The target is the thiosulfate sulfurtransferase GlpE from Erysipelotrichales.

Target sequence: MENNQLINIDKLPELLKHDYTFIDLRDSLQFNKVHLQKFINIPYENFINNPPHLSKNKPIYLICYSGKKSLYLANELSKKGYHAYSFNGGFYAVEHPINNQLY

Starting minibinder sequence: SALIALLKYLAKNAKSPEERIFFLFLIMQAHVVEFYQEDMAYLKRKYKKAKGKGNKKEMAKVEKQAKDHTKSFTDNVEDAVDMLIEKLEAVAAQ

Predicted structure:
Amino acid sequence: MENNQLINIDKLPELLKHDYTFIDLRDSLQFNKVHLQKFINIPYENFINNPPHLSKNKPIYLICYSGKKSLYLANELSKKGYHAYSFNGGFYAVEHPINNQLY
Amino acid sequence: SALIALLKYLAKNAKSPEERIFFLFLIMQAHVVEFYQEDMAYLKRKYKKAKGKGNKKEMAKVEKQAKDHTKSFTDNVEDAVDMLIEKLEAVAAQ
């Protein structure tokens, strides 16, 4: 099923120029090793159990390791009226920007 | 690693889209396992250092990090399997 919340990773450089909300859902150990600028770390389980305050007027860009959890969360937030998006292939795709069919 | 290099070669020379997707999945899994092994080794050294200093607060913090990271690893493996199934179904529908 096609999904409007799914964003290609090559959009990151342009998106990062803006004061949008960027959330990295990976665990803190992975985040602290290496992460994208402007992203704040809210591990997925923490986000689910203690949702942060989010604005409906400001786009929300979510990344996890593979893209699966961030897409689920982006879809759930969008049902509530948020402008939430997920990066296809997740942080793995950021680190391995090879054109492949896995994601 | 030598395993990842081999898997990349096999993916490049795959005989079908399904075979290529499977090898790409194995490359992803190999990366996940290698990162987990490195991270747990780091946490083990960090724990030993804290224990040598008698720093019980740091020991407890490292134990929590290890637990959280193991859960993340397990979730990443499960998510990758789900992605593989979804991709194979999509290719089969073509």

Nothing here has been tested at the bench: the structures and all effects on binding are a model's predictions.

The first candidate is A80G, and its predicted consequence for complex formation is a gain. Position 80 is in the binder's third helix, and neither alanine nor glycine keeps up a contact with the target. Next door, binder D79 gives up a salt bridge with target K69 to pack against and hydrogen bond with target S66, while binder E38 gains a salt bridge with target K33. Removing the methyl group may let the helices settle differently, though that is only an inference. A80G becomes the running best.

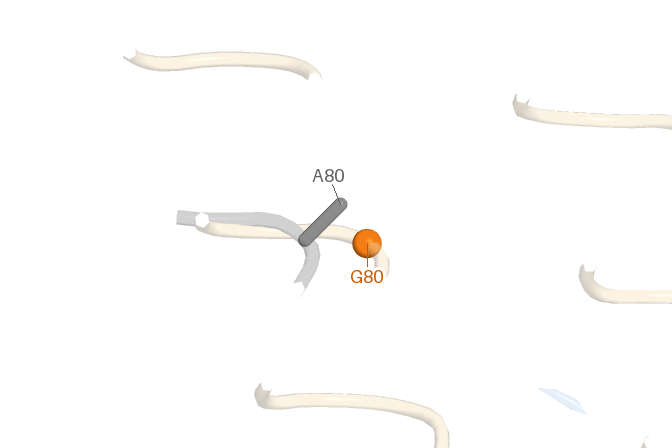
A80G, with no target residue near enough to draw; close-ups show the old side chain in gray, the new one in orange and target residues in blue. In every panel, a dashed line is a polar contact in that particular model; the description keeps to bonds found in a majority of the models.

In the H69Y+E86R candidate, predicted recognition of the target is unchanged. Both positions are in helix 3. Tyrosine covers target D27, L29 and Q30 as histidine does, but the hydrogen bonds to D27 from binder positions 69 and 72 disappear. Arginine cannot replace the glutamate's salt bridge with target K68, although binder D82 picks up that lysine and may compensate. Neither mutation is kept.

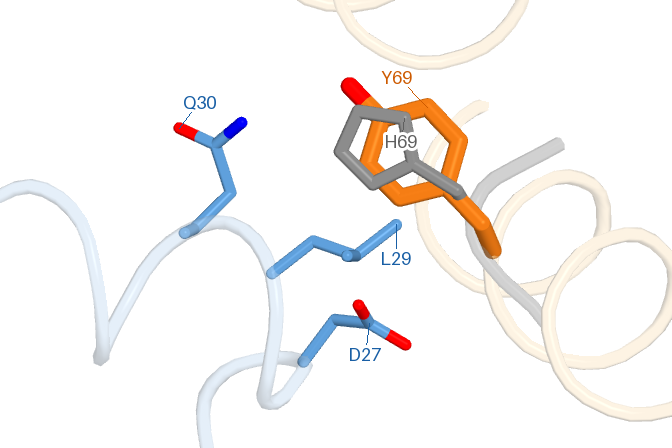
H69Y beside target D27, L29 and Q30.

The D39I candidate looks, in the prediction, like a worse binder than the running best. This helix 2 aspartate rests against target L29 and forms a salt bridge with target K33. Isoleucine still touches the leucine but has no charge to offer the lysine, and binder Y42 loses its own contact with L29. The position seems to need more than a greasy side chain, so D39 stays.

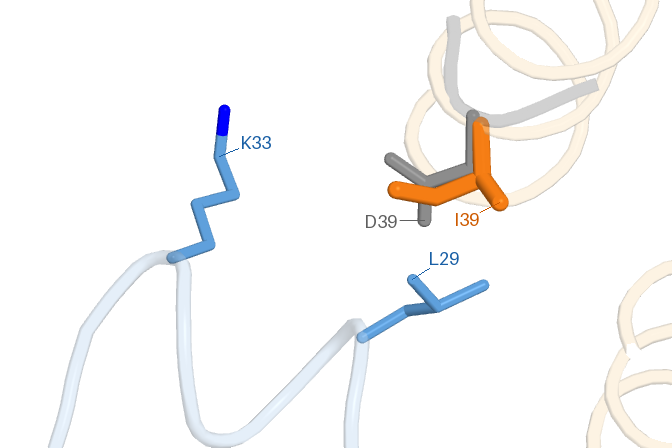
D39I with target L29 and K33.

Against the running best, the H69R candidate ties on predicted affinity. Arginine lies across the same target residues, D27, L29 and Q30, and hydrogen bonds to Q30 instead of D27. You might expect a salt bridge with the aspartate, but none appears, and binder S72 also loses its bond to that residue. Preserved packing may be what keeps things level. The histidine is retained.

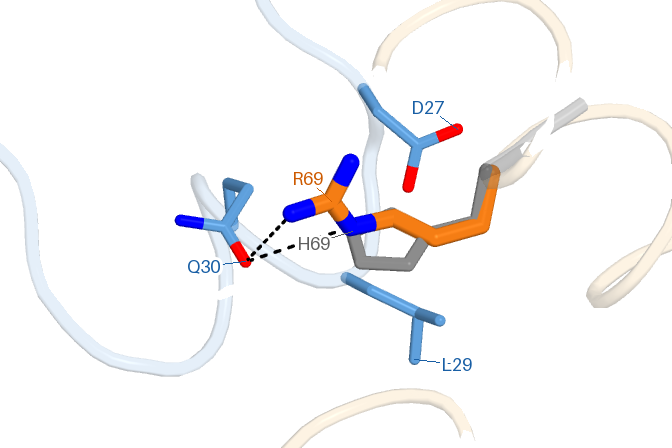
H69R against target D27, L29 and Q30.

With R20W+I27H in place, modelled binding is weaker than for the running best. The original helix 2 residues only graze the target. Tryptophan now reaches target L102, while histidine hydrogen bonds to target Y92 and packs against both Y92 and H96. However, binder L24 loses target N99 and Q101, and binder M28 loses L102. The new contacts may come at the expense of better ones, but the two mutations cannot be judged separately. Both are dropped.

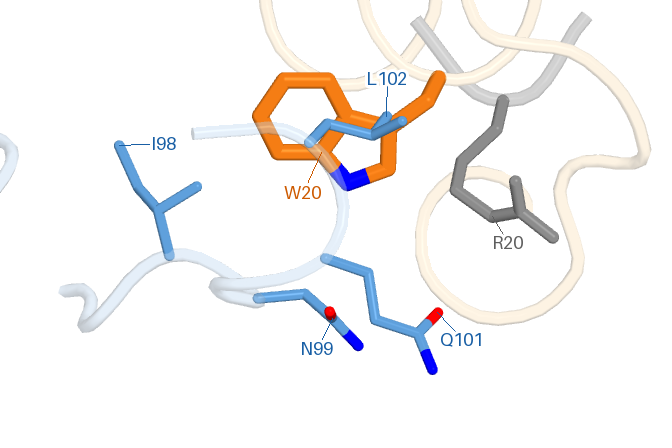
R20W with target I98, N99, Q101 and L102.

Next is L43K+D75T, and the computed effect on complex formation is a large loss. In the running best, L43 in helix 2 sits against target L29, and D75 in helix 3 forms a salt bridge with target K69. The mutant cannot be placed reliably on the target, so there are no new contacts to read. Putting a charge beside a leucine and removing a lysine's acidic partner could each do harm. The pair is discarded.

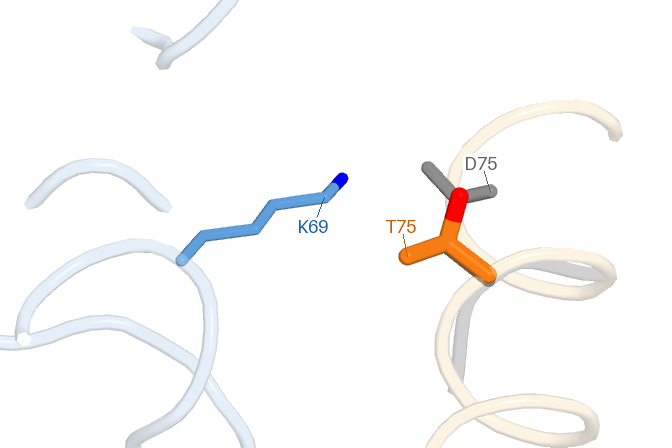
D75T and target K69.

In the F35Q candidate, recognition of the target is predicted to be better. The helix 2 phenylalanine leans on target Y65, whereas glutamine only brushes Y65 and target E95. Binder H31 regains a contact with target Y92 that went missing with A80G, and binder E38 loses its salt bridge with target K33. The contacts do not readily explain the gain; perhaps a flexible polar side chain fits here more easily than a rigid ring. The running best is now A80G+F35Q.

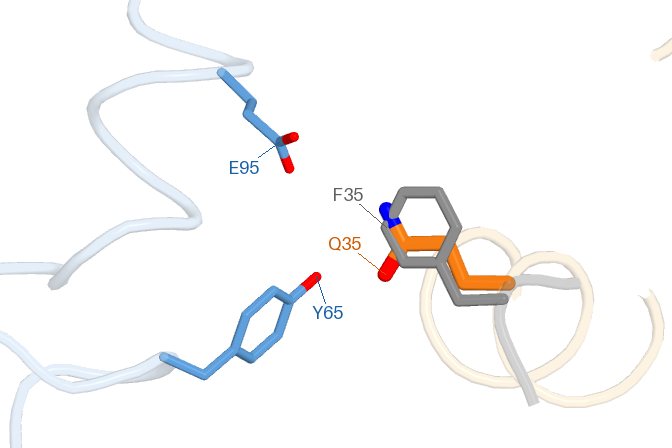
F35Q near target Y65 and E95.

The I27L candidate is modelled as neither a better nor a worse binder than the running best. Either side chain at this helix 2 position makes only glancing contact with target Y92 and N99, and nothing changes elsewhere. That fits an exchange of similar hydrophobic residues at the edge of an interface. The running best stays as it is.

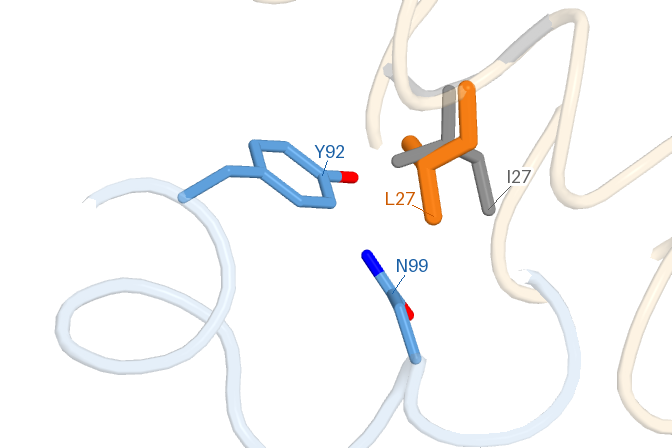
I27L near target Y92 and N99.

Against the running best, S72H loses on computed affinity. The helix 3 serine hydrogen bonds to target D27, while histidine merely packs against it. The missing bond is probably not the whole story, since H69R and H69Y+E86R also lose it and still tie. A ring may simply be too bulky for a spot that suits a small hydroxyl. Serine stays.

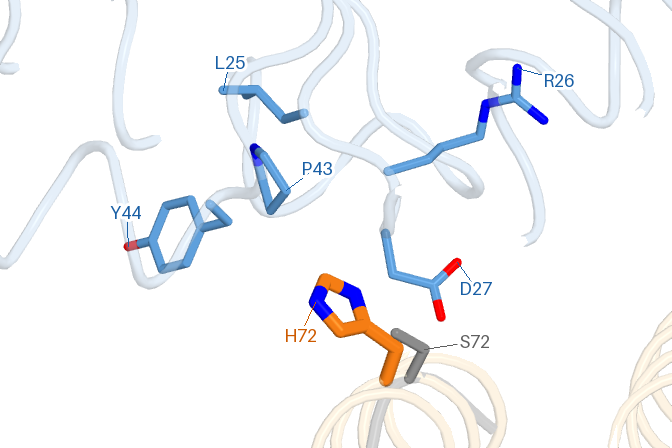
S72H among target L25, R26, D27, P43 and Y44.

With E86D in place, expected binding is about the same as for the running best. Aspartate is one methylene shorter than glutamate, yet it still forms the salt bridge from helix 3 to target K68. The long, flexible lysine can presumably take up the difference. The mutation is not carried forward.

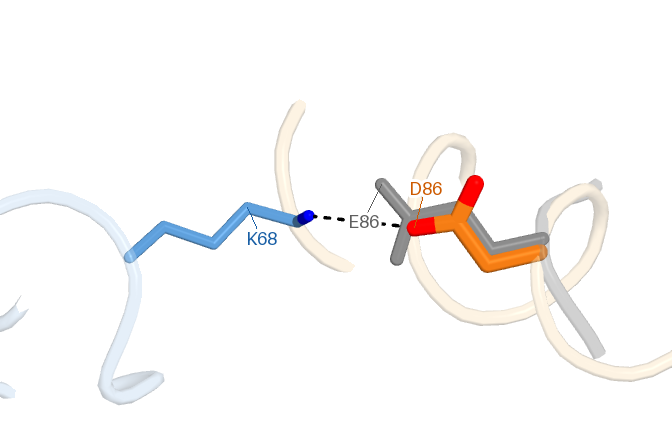
E86D with target K68.

For I27L+K87A, the predicted result for complex formation is a gain. Binder K87, late in helix 3, touches target L102 and Y103 and hydrogen bonds to the Y103 backbone; alanine keeps only the L102 contact. Binder L27 stays peripheral, but along helix 2, I21, L24 and M28 gain contacts with target Q101, N100 and S66, respectively. Since I27L alone ties, K87A is the likely driver, by itself or together with the leucine. A smaller residue may let the target's C-terminal tail lie closer to helix 2. Both mutations join A80G+F35Q in the running best.

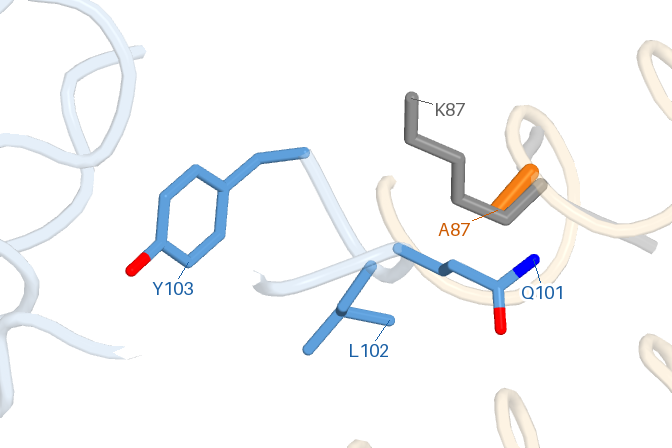
K87A beside target Q101, L102 and Y103.

In the candidate that adds only H69Y, modelled recognition of the target is intact but no better. Tyrosine again spans target D27, L29 and Q30, this time hydrogen bonding to Q30 in place of D27. Binder S72 goes from bonding with D27 to just touching it, and binder D79 trades its hydrogen bond to target S66 for a salt bridge with target K69. These exchanges appear to cancel, and the mutation is left out.

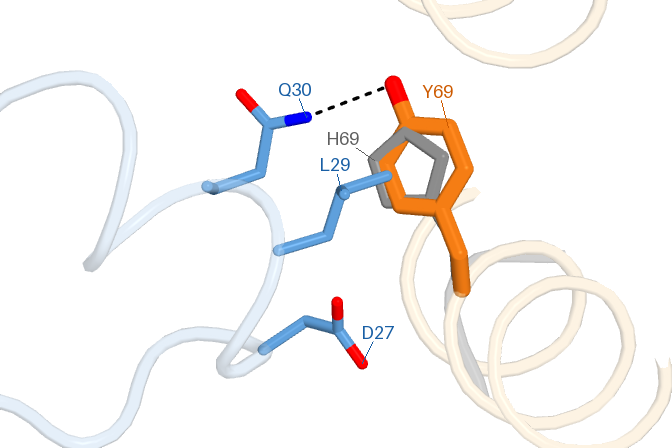
H69Y with target D27, L29 and Q30.

H69N looks neither stronger nor weaker than the running best in predicted binding. The smaller asparagine packs against target L29 alone and hydrogen bonds to target Q30. Broad coverage of this patch therefore seems dispensable, as does the histidine's bond to target D27. What histidine, tyrosine, arginine and asparagine share here is contact with L29 and a polar group. Binder H69 remains.

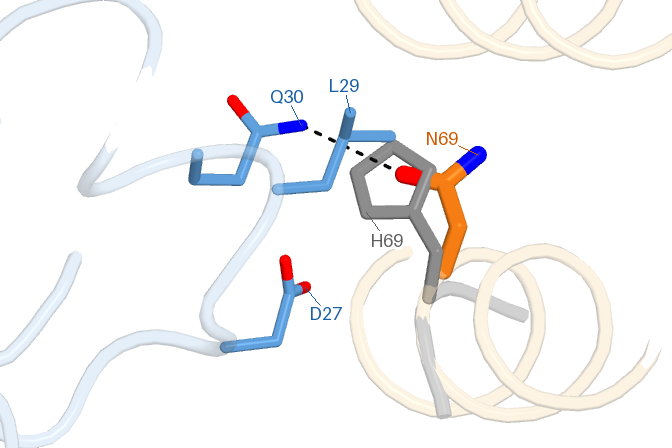
H69N alongside target D27, L29 and Q30.

Against the running best, the L24E candidate draws level on predicted affinity. Glutamate at this helix 2 position keeps the leucine's contacts with target N100 and Q101 and adds hydrogen bonds to the backbone of target Q101 and L102. Meanwhile, binder R20 loses its hydrogen bond to Q101. That loss, along with the cost of stripping water from a carboxylate, could offset the new bonds. L24E is not adopted.

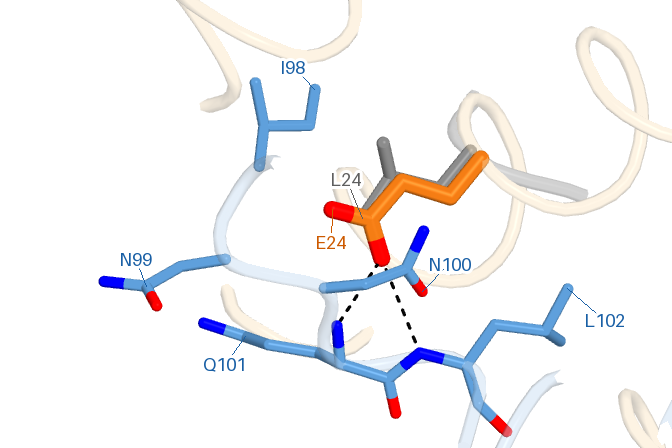
L24E along target I98, N99, N100, Q101 and L102.

With I21Q+N76L in place, binding is predicted to be far weaker than for the running best. In helix 2, glutamine gives up the isoleucine's packing against target Q101 and only skims target Y103. Binder R20 and L24 also lose their hold on Q101, and L24 on target N100. In helix 3, leucine touches target Y65 as asparagine does, but lacks its polar amide. A loosened grip on the target's tail is a plausible cause, though either mutation could be responsible. Neither is kept.

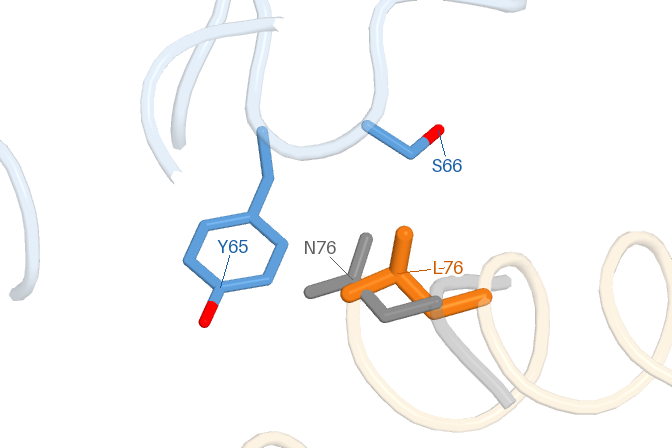
N76L next to target Y65 and S66.

Then comes L24Y, which makes no difference to computed complex formation. Tyrosine keeps the leucine's contact with target N100 and reaches target I98 instead of Q101. Taken with L24E, this suggests that the tail can rest against quite different side chains at this point on helix 2. The leucine stays.

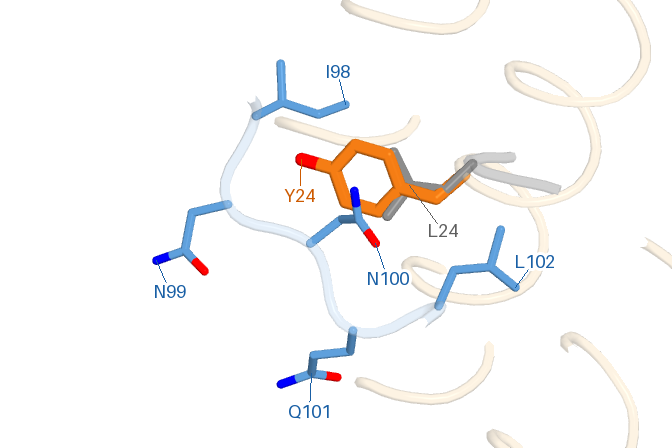
L24Y along target I98, N99, N100, Q101 and L102.

In the F25Y+Y42F candidate, recognition of the target is expected to be about the same. Both positions are in helix 2. Residue 25 hardly reaches target L102 with or without a hydroxyl, and residue 42 packs against target L29 either way, which suggests that its ring supplies the contact. The running best is unchanged.

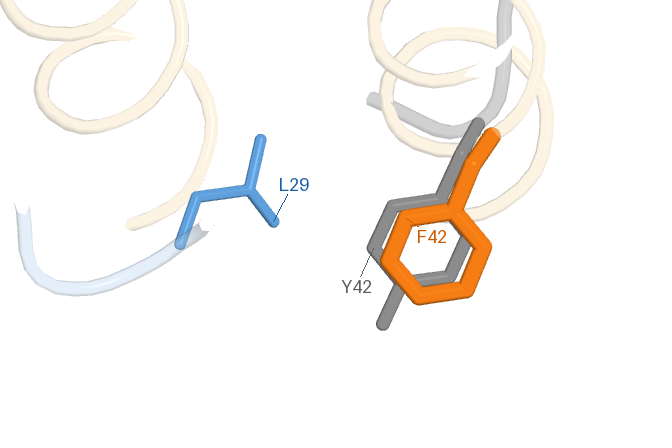
Y42F against target L29.

The F25Y+L84G candidate comes out as a worse predicted binder than the running best. Tyrosine now packs against target L102, while glycine in helix 3 loses the leucine's light touch on it. Binder L24 shifts from target N100 and Q101 to L102, and binder I21 loses Q101. F25Y is tolerated alongside Y42F, so suspicion falls on L84G, which may weaken the helix or its packing, though neither is tested alone. Both are dropped.

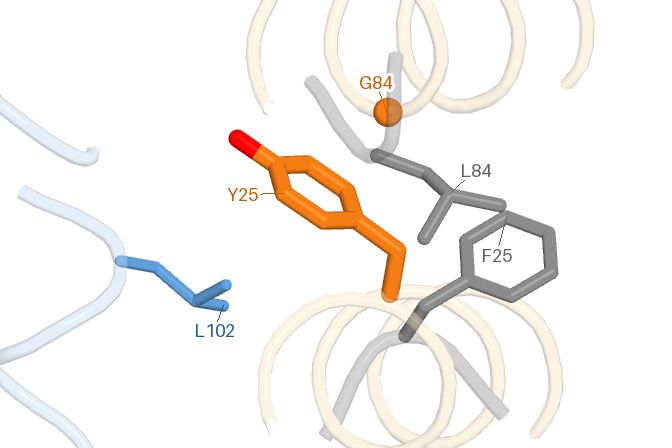
F25Y+L84G with target L102.

The best design overall is I27L+F35Q+A80G+K87A. It is predicted to bind far better than the starting sequence, and its interface is modelled with confidence.

Final sequence: SALIALLKYLAKNAKSPEERIFFLFLLMQAHVVEQYQEDMAYLKRKYKKAKGKGNKKEMAKVEKQAKDHTKSFTDNVEDGVDMLIEALEAVAAQ

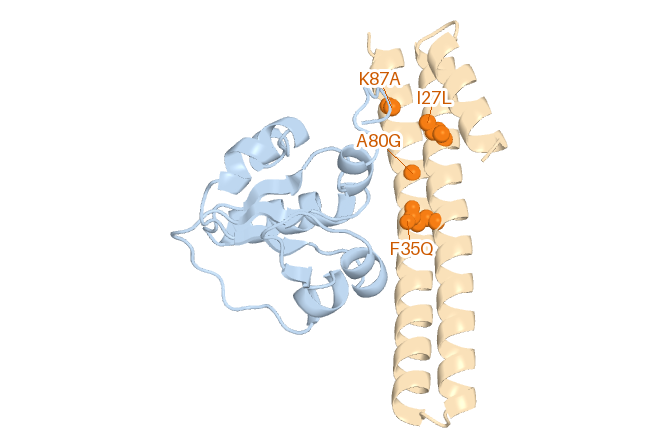
The whole final complex, with the target in pale blue, the binder in pale orange and the side chains that differ from the start as orange spheres.

For this target, the predictions favor a two-helix face with hydrophobic contacts flanked by acids. Around target L29, that means an aromatic ring at binder position 42, leucine at 43 and an aspartate at 39 that also pairs with target K33. Nearby, binder position 72 does better with a small serine facing target D27, while position 69 accepts varied side chains with a polar group. In the middle, binder M28, H31, V32 and N76 cover the patch around target Y65 and Y92, although none is probed alone. Binder D75, D79 and E86 face target K68 and K69, and either acid serves at 86.

The predictions also favor keeping binder R20, I21 and the tolerant position 24 against the target's tail, with alanine rather than lysine at 87, glutamine rather than phenylalanine at 35, and glycine at 80. They disfavor isoleucine at 39, histidine at 72, the pairs R20W+I27H and F25Y+L84G, and above all L43K+D75T and I21Q+N76L. Extra contacts at a mutated position are a poor guide to predicted affinity here, so check what happens to the rest of the interface too.